Mutating a minibinder against a SUKH-4 immunity protein

The target is the SUKH-4 immunity protein from Micromonospora sp. HK10.

Target sequence: MKEAVPMTVTHADLLALWSETHVRLLDREAVDGLGLPDDAVRVLVDVGLPVHVGHYGFEPVPPRLFTPASGTGTWCQIGRDEGGDFSLDLATEALWSCVDTPELPTRFVNTTVSAFVELLCSAVRGRRDHAGDVSANYDALHTAVSKVDPRALDDDENYWSVILEQMEIGLF

Starting binder sequence: MKRPENKKEIKEITEYYLNEFFEDVEEYGWSEEEQEKEFKEAKKKIYYDVSVYFGVYGPNDPDTYKVKKEIQKVIKEFLS

A model of the two together, with the target as the first chain:
């Protein structure tokens, strides 16, 4: 039997953490026809993307299809922060953080968009629940990433690996 | 104020901690396992001090990745 990464986060879960101004939903018409995986469509249309939450700079942008520099496959940008664009590789469903300079590598973020949103929820909730306790906050987020999307920690340069490293040493 | 493009400071901070690490290896006679642990701690100190020196904090700062890559380059050159 095939196991799937469960989708547990809902629009209500986001609103329990943030005001409506920090959650962006897209109209289905803006998303249909882009060839996005079902997980991404559900997140963009039904769950929402967070906007500048919990010291994270991520913000959604209108979805934009593009062909990466390699010239193969179709990707879709869905957001950005100061460090780069957040784009889906439509062949794999994976979310990547892509910088606009050739000297900086593309960073793996999550196996799916829903994993990304779920982990942002966990990160914000953990920081609230463990305020002032760096070790407990680090442990909570590390546990959450390991449960939700263990592949996010496979490379020290991955998005969540860098966040956890910065938390551990007191930079974040 | 400071800019990570100034690679001289990254090199100086990194080599300071690497030299200190190797002096400690000799002084304390660490096992290979102890050396691996302490080298990891030295790298954390380097990353912290370089980041503080340049005012680079948080995952949203675009210079975070540049600092990490330059530190890695200096370490690789030092060990070669």
């Amino acid at each position: 039997m095939k196991e799937a990464v469960p989708m547990t986060v809902t629009h209500a879960d986001l609103l329990a953490l943030w005001s409506e101004t920090h959650v962006r939903l897209l109209d289905r018409e803006a998303v249909d026809g882009l060839g996005l995986p079902d997980d991404a469509v559900r997140v963009l249309v039904d769950v929402g993307l967070p906007v500048h939450v919990g010291h994270y700079g991520f913000e959604p942008v209108p979805p934009r299809l593009f062909t990466p520099a390699s010239g193969t496959g179709t990707w879709c940008q869905i957001g950005r922060d100061e460090g780069g664009d957040f784009s889906l590789d439509l062949a794999t469903e994976a979310l990547w953080s892509c910088v606009d300079t050739p000297e900086l590598p593309t960073r793996f973020v999550n196996t799916t968009v829903s994993a990304f949103v779920e982990l942002l929820c966990s990160a914000v909730r953990g920081r609230r629940d463990h305020a002032g306790d760096v070790s407990a906050n680090y442990d909570a987020l590390h546990t959450a990433v390991s449960k939700v999307d263990p592949r996010a920690l496979d490379d020290d340069e991955n998005y969540w690996s860098v966040i956890l490293e910065q938390m551990e040493i007191g930079l974040f | 104020m400071k800019r990570p493009e100034n690679k001289k400071e990254i090199k100086e901070i990194t080599e300071y901690y690497l030299n200190e690490f190797f002096e400690d290896v000799e002084e304390y006679g660490w096992s290979e396992e102890e050396q691996e642990k302490e080298f990891k701690e030295a790298k954390k100190k380097i990353y912290y001090d370089v980041s503080v020196y340049f005012g680079v904090y948080g995952p949203n700062d675009p210079d975070t990745y540049k600092v990490k890559k330059e530190i890695q380059k200096v370490i690789k050159e030092f060990l070669s």

Every structure and every verdict on binding here comes from computation, not measurement.

Introduced into the binder, K45R gives a predicted affinity that is essentially conserved. Neither lysine nor arginine at this helix 2 position keeps a lasting contact with the target, so the starting design remains the incumbent, the best design so far.

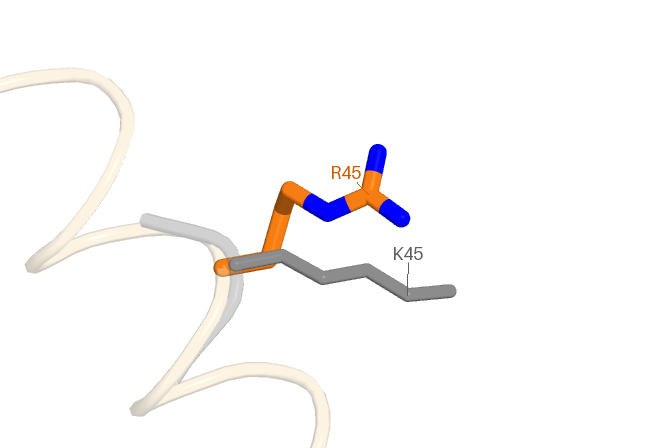
K45R, with the old side chain gray and the new one orange; target residues, blue in close-ups, are too distant to appear here. Each close-up shows one of several predicted models, with close polar atoms joined by dashes; the text goes by what most predictions agree on, which may be fewer bonds.

Y48M is a probable impairment to modelled binding. The binder's Tyr48, on helix 2, lies against the target's Ile169 and Leu171, whereas the methionine candidate cannot be placed reliably. A broad ring may cover these hydrophobic residues better than a flexible chain. Tyr48 stays.

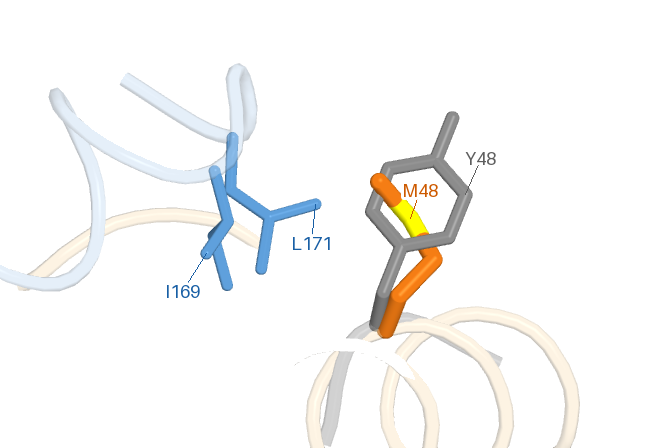
Y48M beside target Ile169 and Leu171.

For the Y65R variant, predicted affinity stays about level with the incumbent's. On binder helix 3, Tyr65 rests against target Leu104, Pro105, Arg107 and Glu157. Arginine still meets Leu104 and Arg107 and hydrogen-bonds to the Pro105 backbone, but brings its positive charge close to that of Arg107. Gains and losses plausibly cancel, and the mutation is not kept.

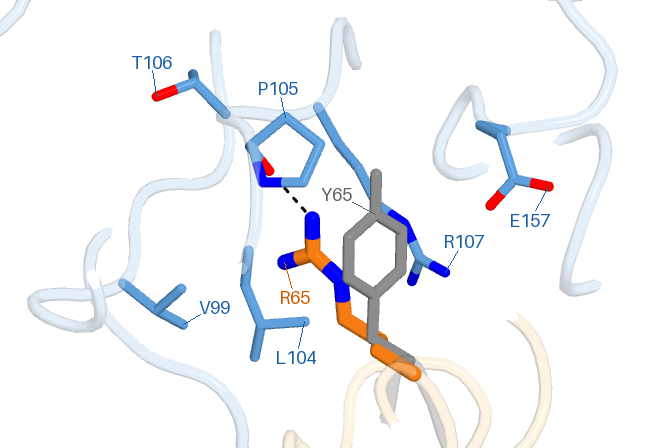
Y65R among target Leu104, Pro105, Arg107 and Glu157.

Introduced together, K44F/Q72E compromise predicted affinity. Binder Lys44, on helix 2, forms a salt bridge with target Glu168, while Gln72, on helix 3, only grazes target Glu157. The candidate has no dependable bound model. Losing the salt bridge or placing an acid near Glu157 could each hurt, but the pair cannot tell us which. Both are dropped.

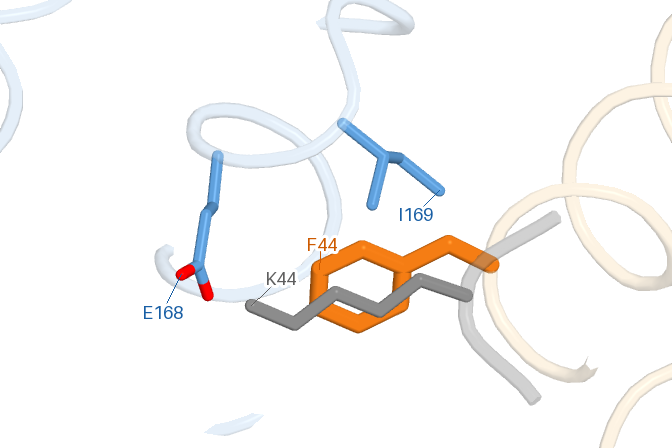
K44F beside target Glu168 and Ile169.

K68R/Q72R is a probable improvement in computed binding. On binder helix 3, Arg68 keeps the lysine's salt bridge to target Glu165 and adds another to Glu157, with which binder Arg72 also pairs. Long, positively charged side chains seem to suit this acidic stretch, though neither mutation can be credited alone. This candidate becomes the incumbent.

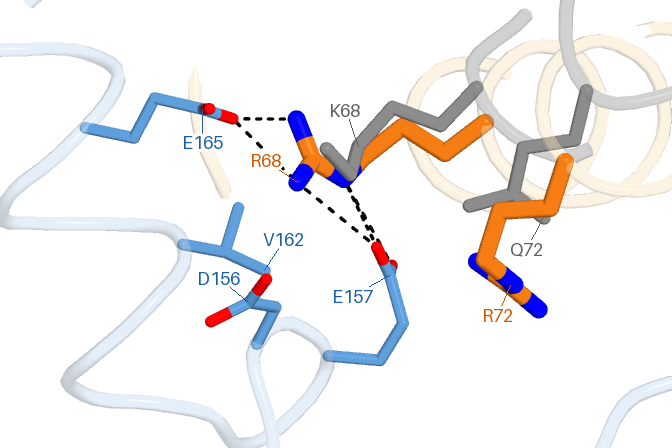
K68R/Q72R with target Asp156, Glu157, Val162 and Glu165.

For the P59W variant, predicted affinity falls. Pro59, in the binder loop between helices 2 and 3, sits against target Ile163 and Phe172. Tryptophan keeps those partners and also reaches Tyr56, Tyr159 and Gln166, so the contacts do not explain the loss. Proline's rigidity may help shape the loop, and it is retained.

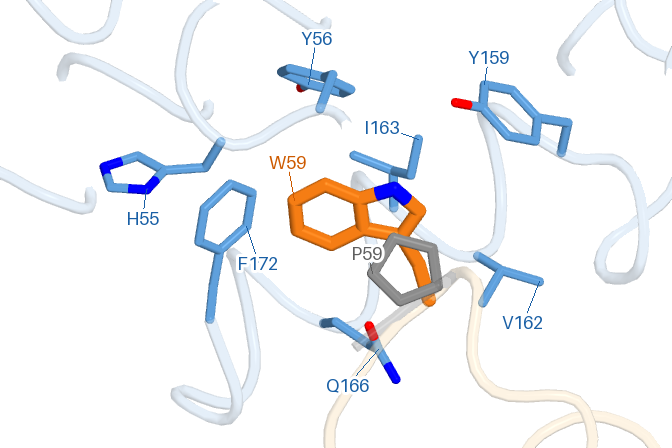
P59W among target Tyr56, Tyr159, Ile163, Gln166 and Phe172.

Placed in the incumbent, K44M weakens expected affinity. Methionine lies against target Glu168 and Ile169 but cannot form lysine's salt bridge with Glu168. Because the side chains are similar in size, the missing charge is the likely cause. Lys44 stays.

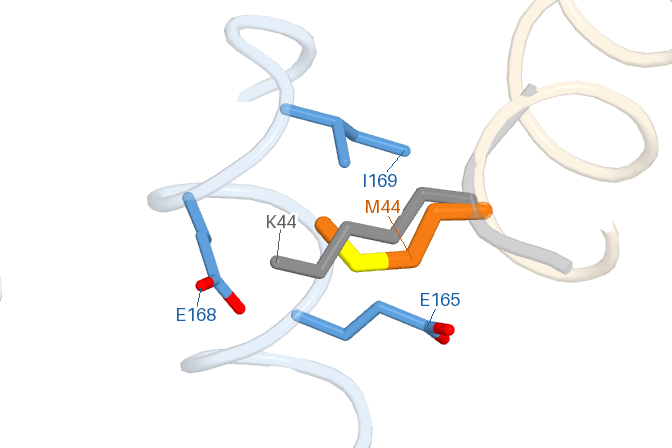
K44M with target Glu165, Glu168 and Ile169.

K44Y is a probable setback for predicted binding. The tyrosine touches target Glu165, Glu168 and Ile169, and trades the salt bridge for a hydrogen bond to Glu168. Every candidate with a neutral residue at binder position 44 has fared worse, which suggests that extra packing does not replace the charge. The incumbent stands.

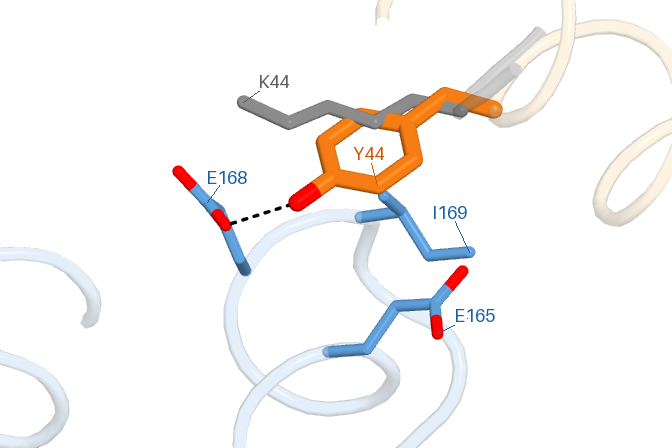
K44Y with target Glu165, Glu168 and Ile169.

For the S51Y variant, predicted affinity rises sharply. Ser51, on binder helix 2, reaches only target Leu171. Tyrosine spreads across Glu165, Gln166, Ile169 and Leu171 and hydrogen-bonds to Glu165, apparently filling space that serine leaves open on a partly polar, partly hydrophobic surface. The binder also shifts, and the backbones of its Gly58 and Pro59 gain hydrogen bonds to target Gln166 and Arg107, respectively. Some of the benefit may therefore come from repositioning. S51Y joins the incumbent.

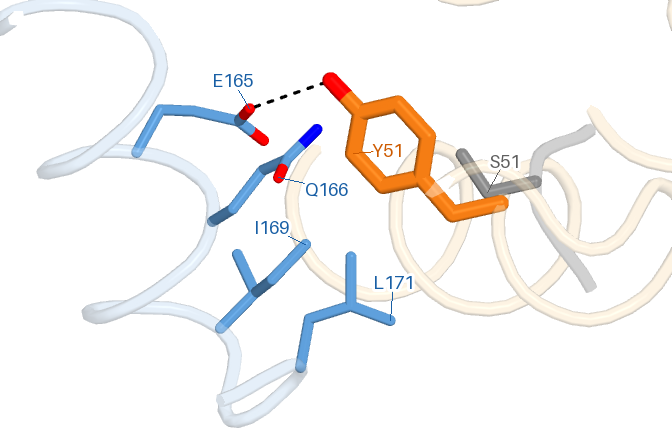
S51Y with target Glu165, Gln166, Ile169 and Leu171.

Introduced into the binder loop, N60W improves computed affinity. Asn60 hydrogen-bonds to target Asp81 and Ser97, whereas tryptophan gives up those bonds to settle against target Tyr56 and Phe172. Burying aromatic surface is plausibly worth more here than polar bonds that must compete with water. N60W is carried forward.

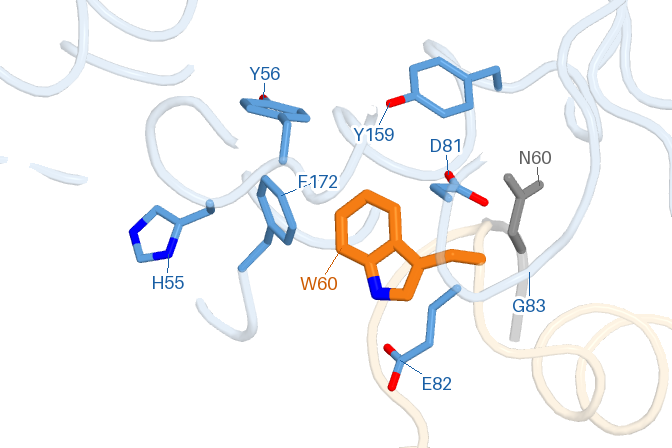
N60W among target Tyr56, Asp81, Tyr159 and Phe172.

Y57Q/W60N is predicted to be a severe impairment. In the binder loop, Tyr57 leans on target Leu171 and Phe172, but glutamine finds no stable partner. The restored Asn60 leaves target Tyr56 and Phe172 and merely brushes Asp81, Gly83 and Tyr159. This candidate alone cannot apportion the damage, and it is discarded.

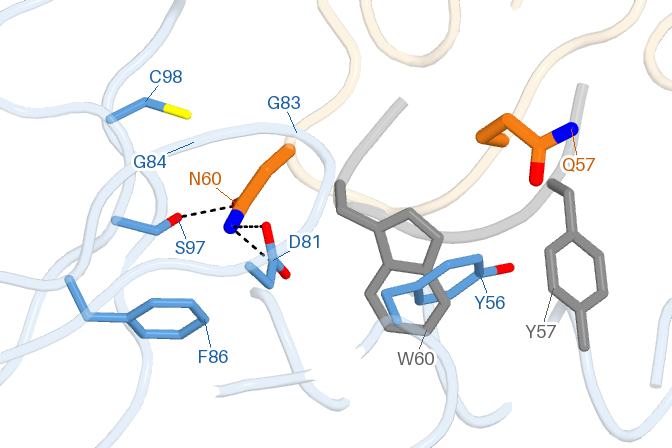
Y57Q/W60N with target residues including Tyr56, Asp81, Gly83 and Ser97.

For Y57Q on its own, predicted affinity falls far below the incumbent's. Even with binder Trp60 present, removing the ring from target Leu171 and Phe172 is enough for a large loss. The loop's backbone hydrogen bonds to target Gln166 and Arg107 also disappear, so Tyr57 may help seat the whole loop. It stays.

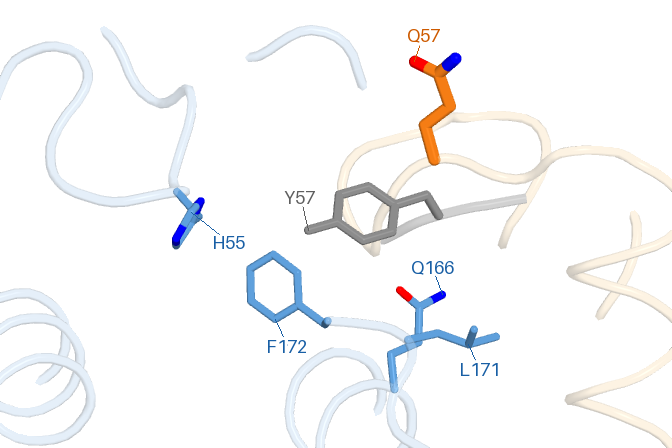
Y57Q with target His55, Gln166, Leu171 and Phe172.

Introduced into binder helix 3, R72N badly compromises modelled affinity. Asparagine still hydrogen-bonds to target Glu157, but the salt bridge is gone, and binder Tyr65 loses contact with target Pro105 and Glu157. Arginine's charge and reach both seem valuable, and Arg72 is kept.

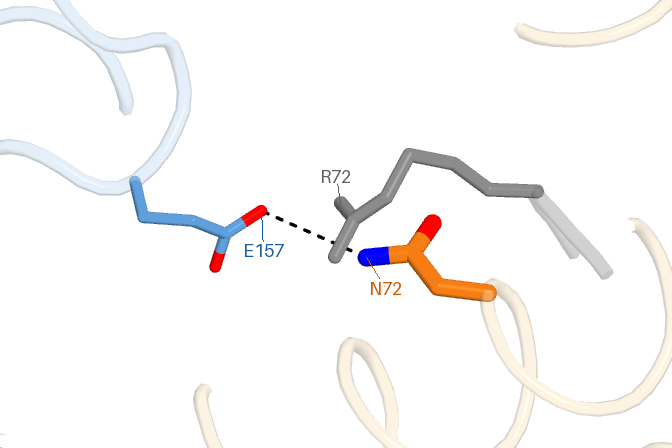
R72N beside target Glu157.

K40Y is a probable gain in predicted binding. Lys40, on binder helix 2, has no persistent target contact, while tyrosine lies against target Glu168 and hydrogen-bonds to it, which likely helps by extending the interface. Binder Lys44 loses its salt bridge to Glu168, so that bridge appears dispensable in this arrangement. This candidate becomes the incumbent.

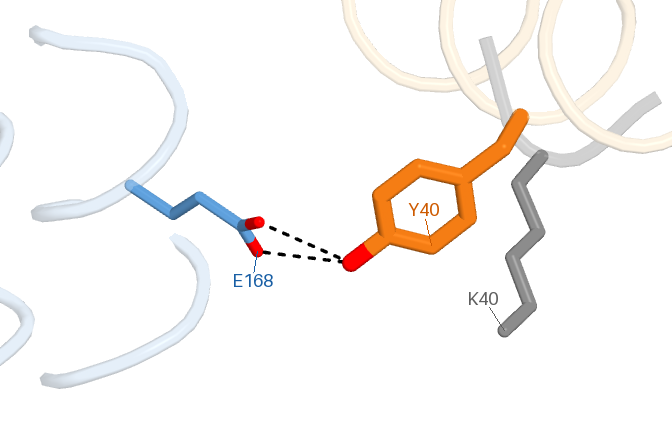
K40Y beside target Glu168.

For the Y47A variant, expected affinity falls. Both tyrosine and alanine at this binder helix 2 position only skim target Glu165 and Ile169, and binder Lys44 even regains its salt bridge. The contacts leave the result unexplained, although the ring might support neighbouring binder side chains. Tyr47 remains.

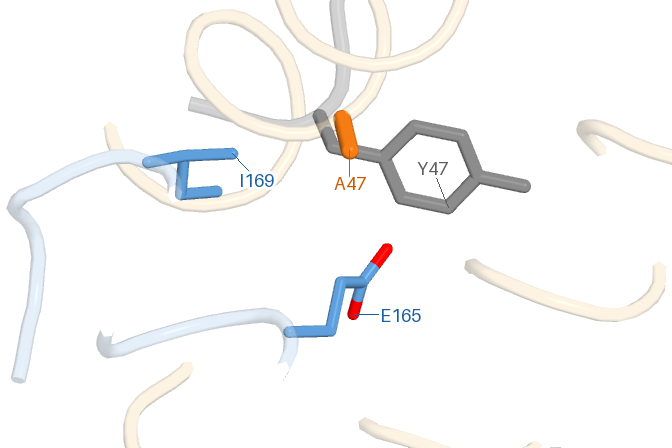
Y47A with target Glu165 and Ile169.

Introduced alone, W60N lowers predicted affinity. Asparagine recovers its hydrogen bonds to target Asp81 and Ser97 but surrenders tryptophan's contacts with Tyr56, Tyr159 and Phe172, and binder Tyr57 also parts from Phe172. The reversal supports a preference for an aromatic residue here, and Trp60 is retained.

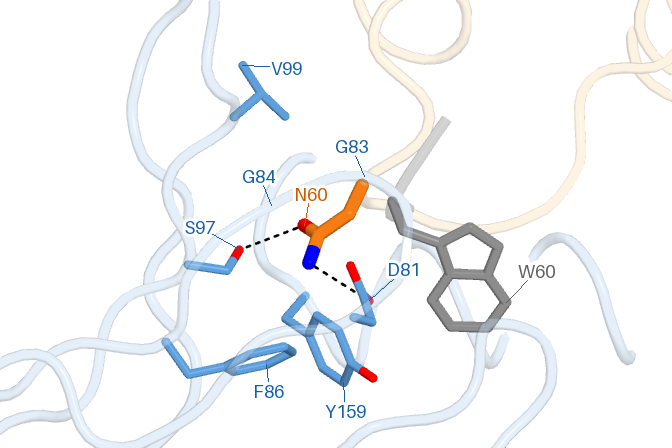
W60N among target Asp81, Gly83, Gly84, Ser97 and Tyr159.

The best design overall carries K40Y/S51Y/N60W/K68R/Q72R. It has a confidently modelled interface and is predicted to bind far better than the starting binder.

Final sequence: MKRPENKKEIKEITEYYLNEFFEDVEEYGWSEEEQEKEFYEAKKKIYYDVYVYFGVYGPWDPDTYKVRKEIRKVIKEFLS

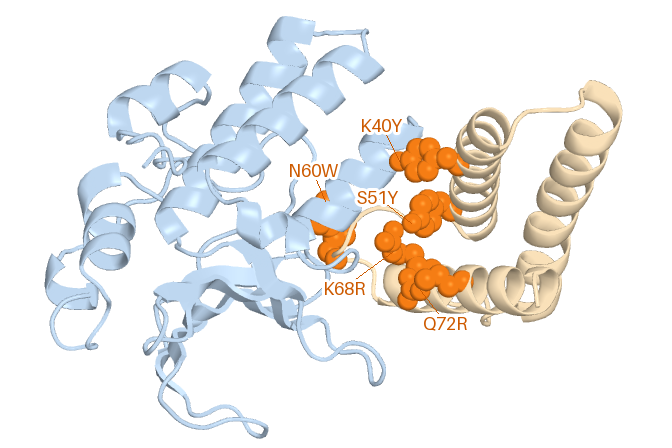
The final complex, with the target pale blue, the binder pale orange and the side chains that differ from the start as orange spheres.

Against this target, the predictions favor aromatic cover for the surface around Ile169, Leu171 and Phe172. On binder helix 2, that means Tyr48 and especially Tyr51, with Tyr40 extending the interface to target Glu168. In the binder loop, it means Tyr57 against target Leu171 and Phe172, and Trp60 against target Tyr56, Tyr159 and Phe172, with binder Gly58 and Pro59 supplying backbone hydrogen bonds between them. The predictions also favor long, positive side chains facing target Glu157 and Glu165, provided by binder Arg68 and Arg72, with the direct evidence strongest for Arg72.

In the binder, they disfavor swapping the aromatics at 57 and 60 for polar amides, removing the charge at 72, and replacing Tyr47 with alanine or Tyr48 with methionine. Lysine is preferred to the neutral residues tried at 44, though those comparisons predate Tyr40. Nor is added bulk a general recipe: tryptophan at 59 and tyrosine at 44 both touch more of the target, yet both lower predicted affinity.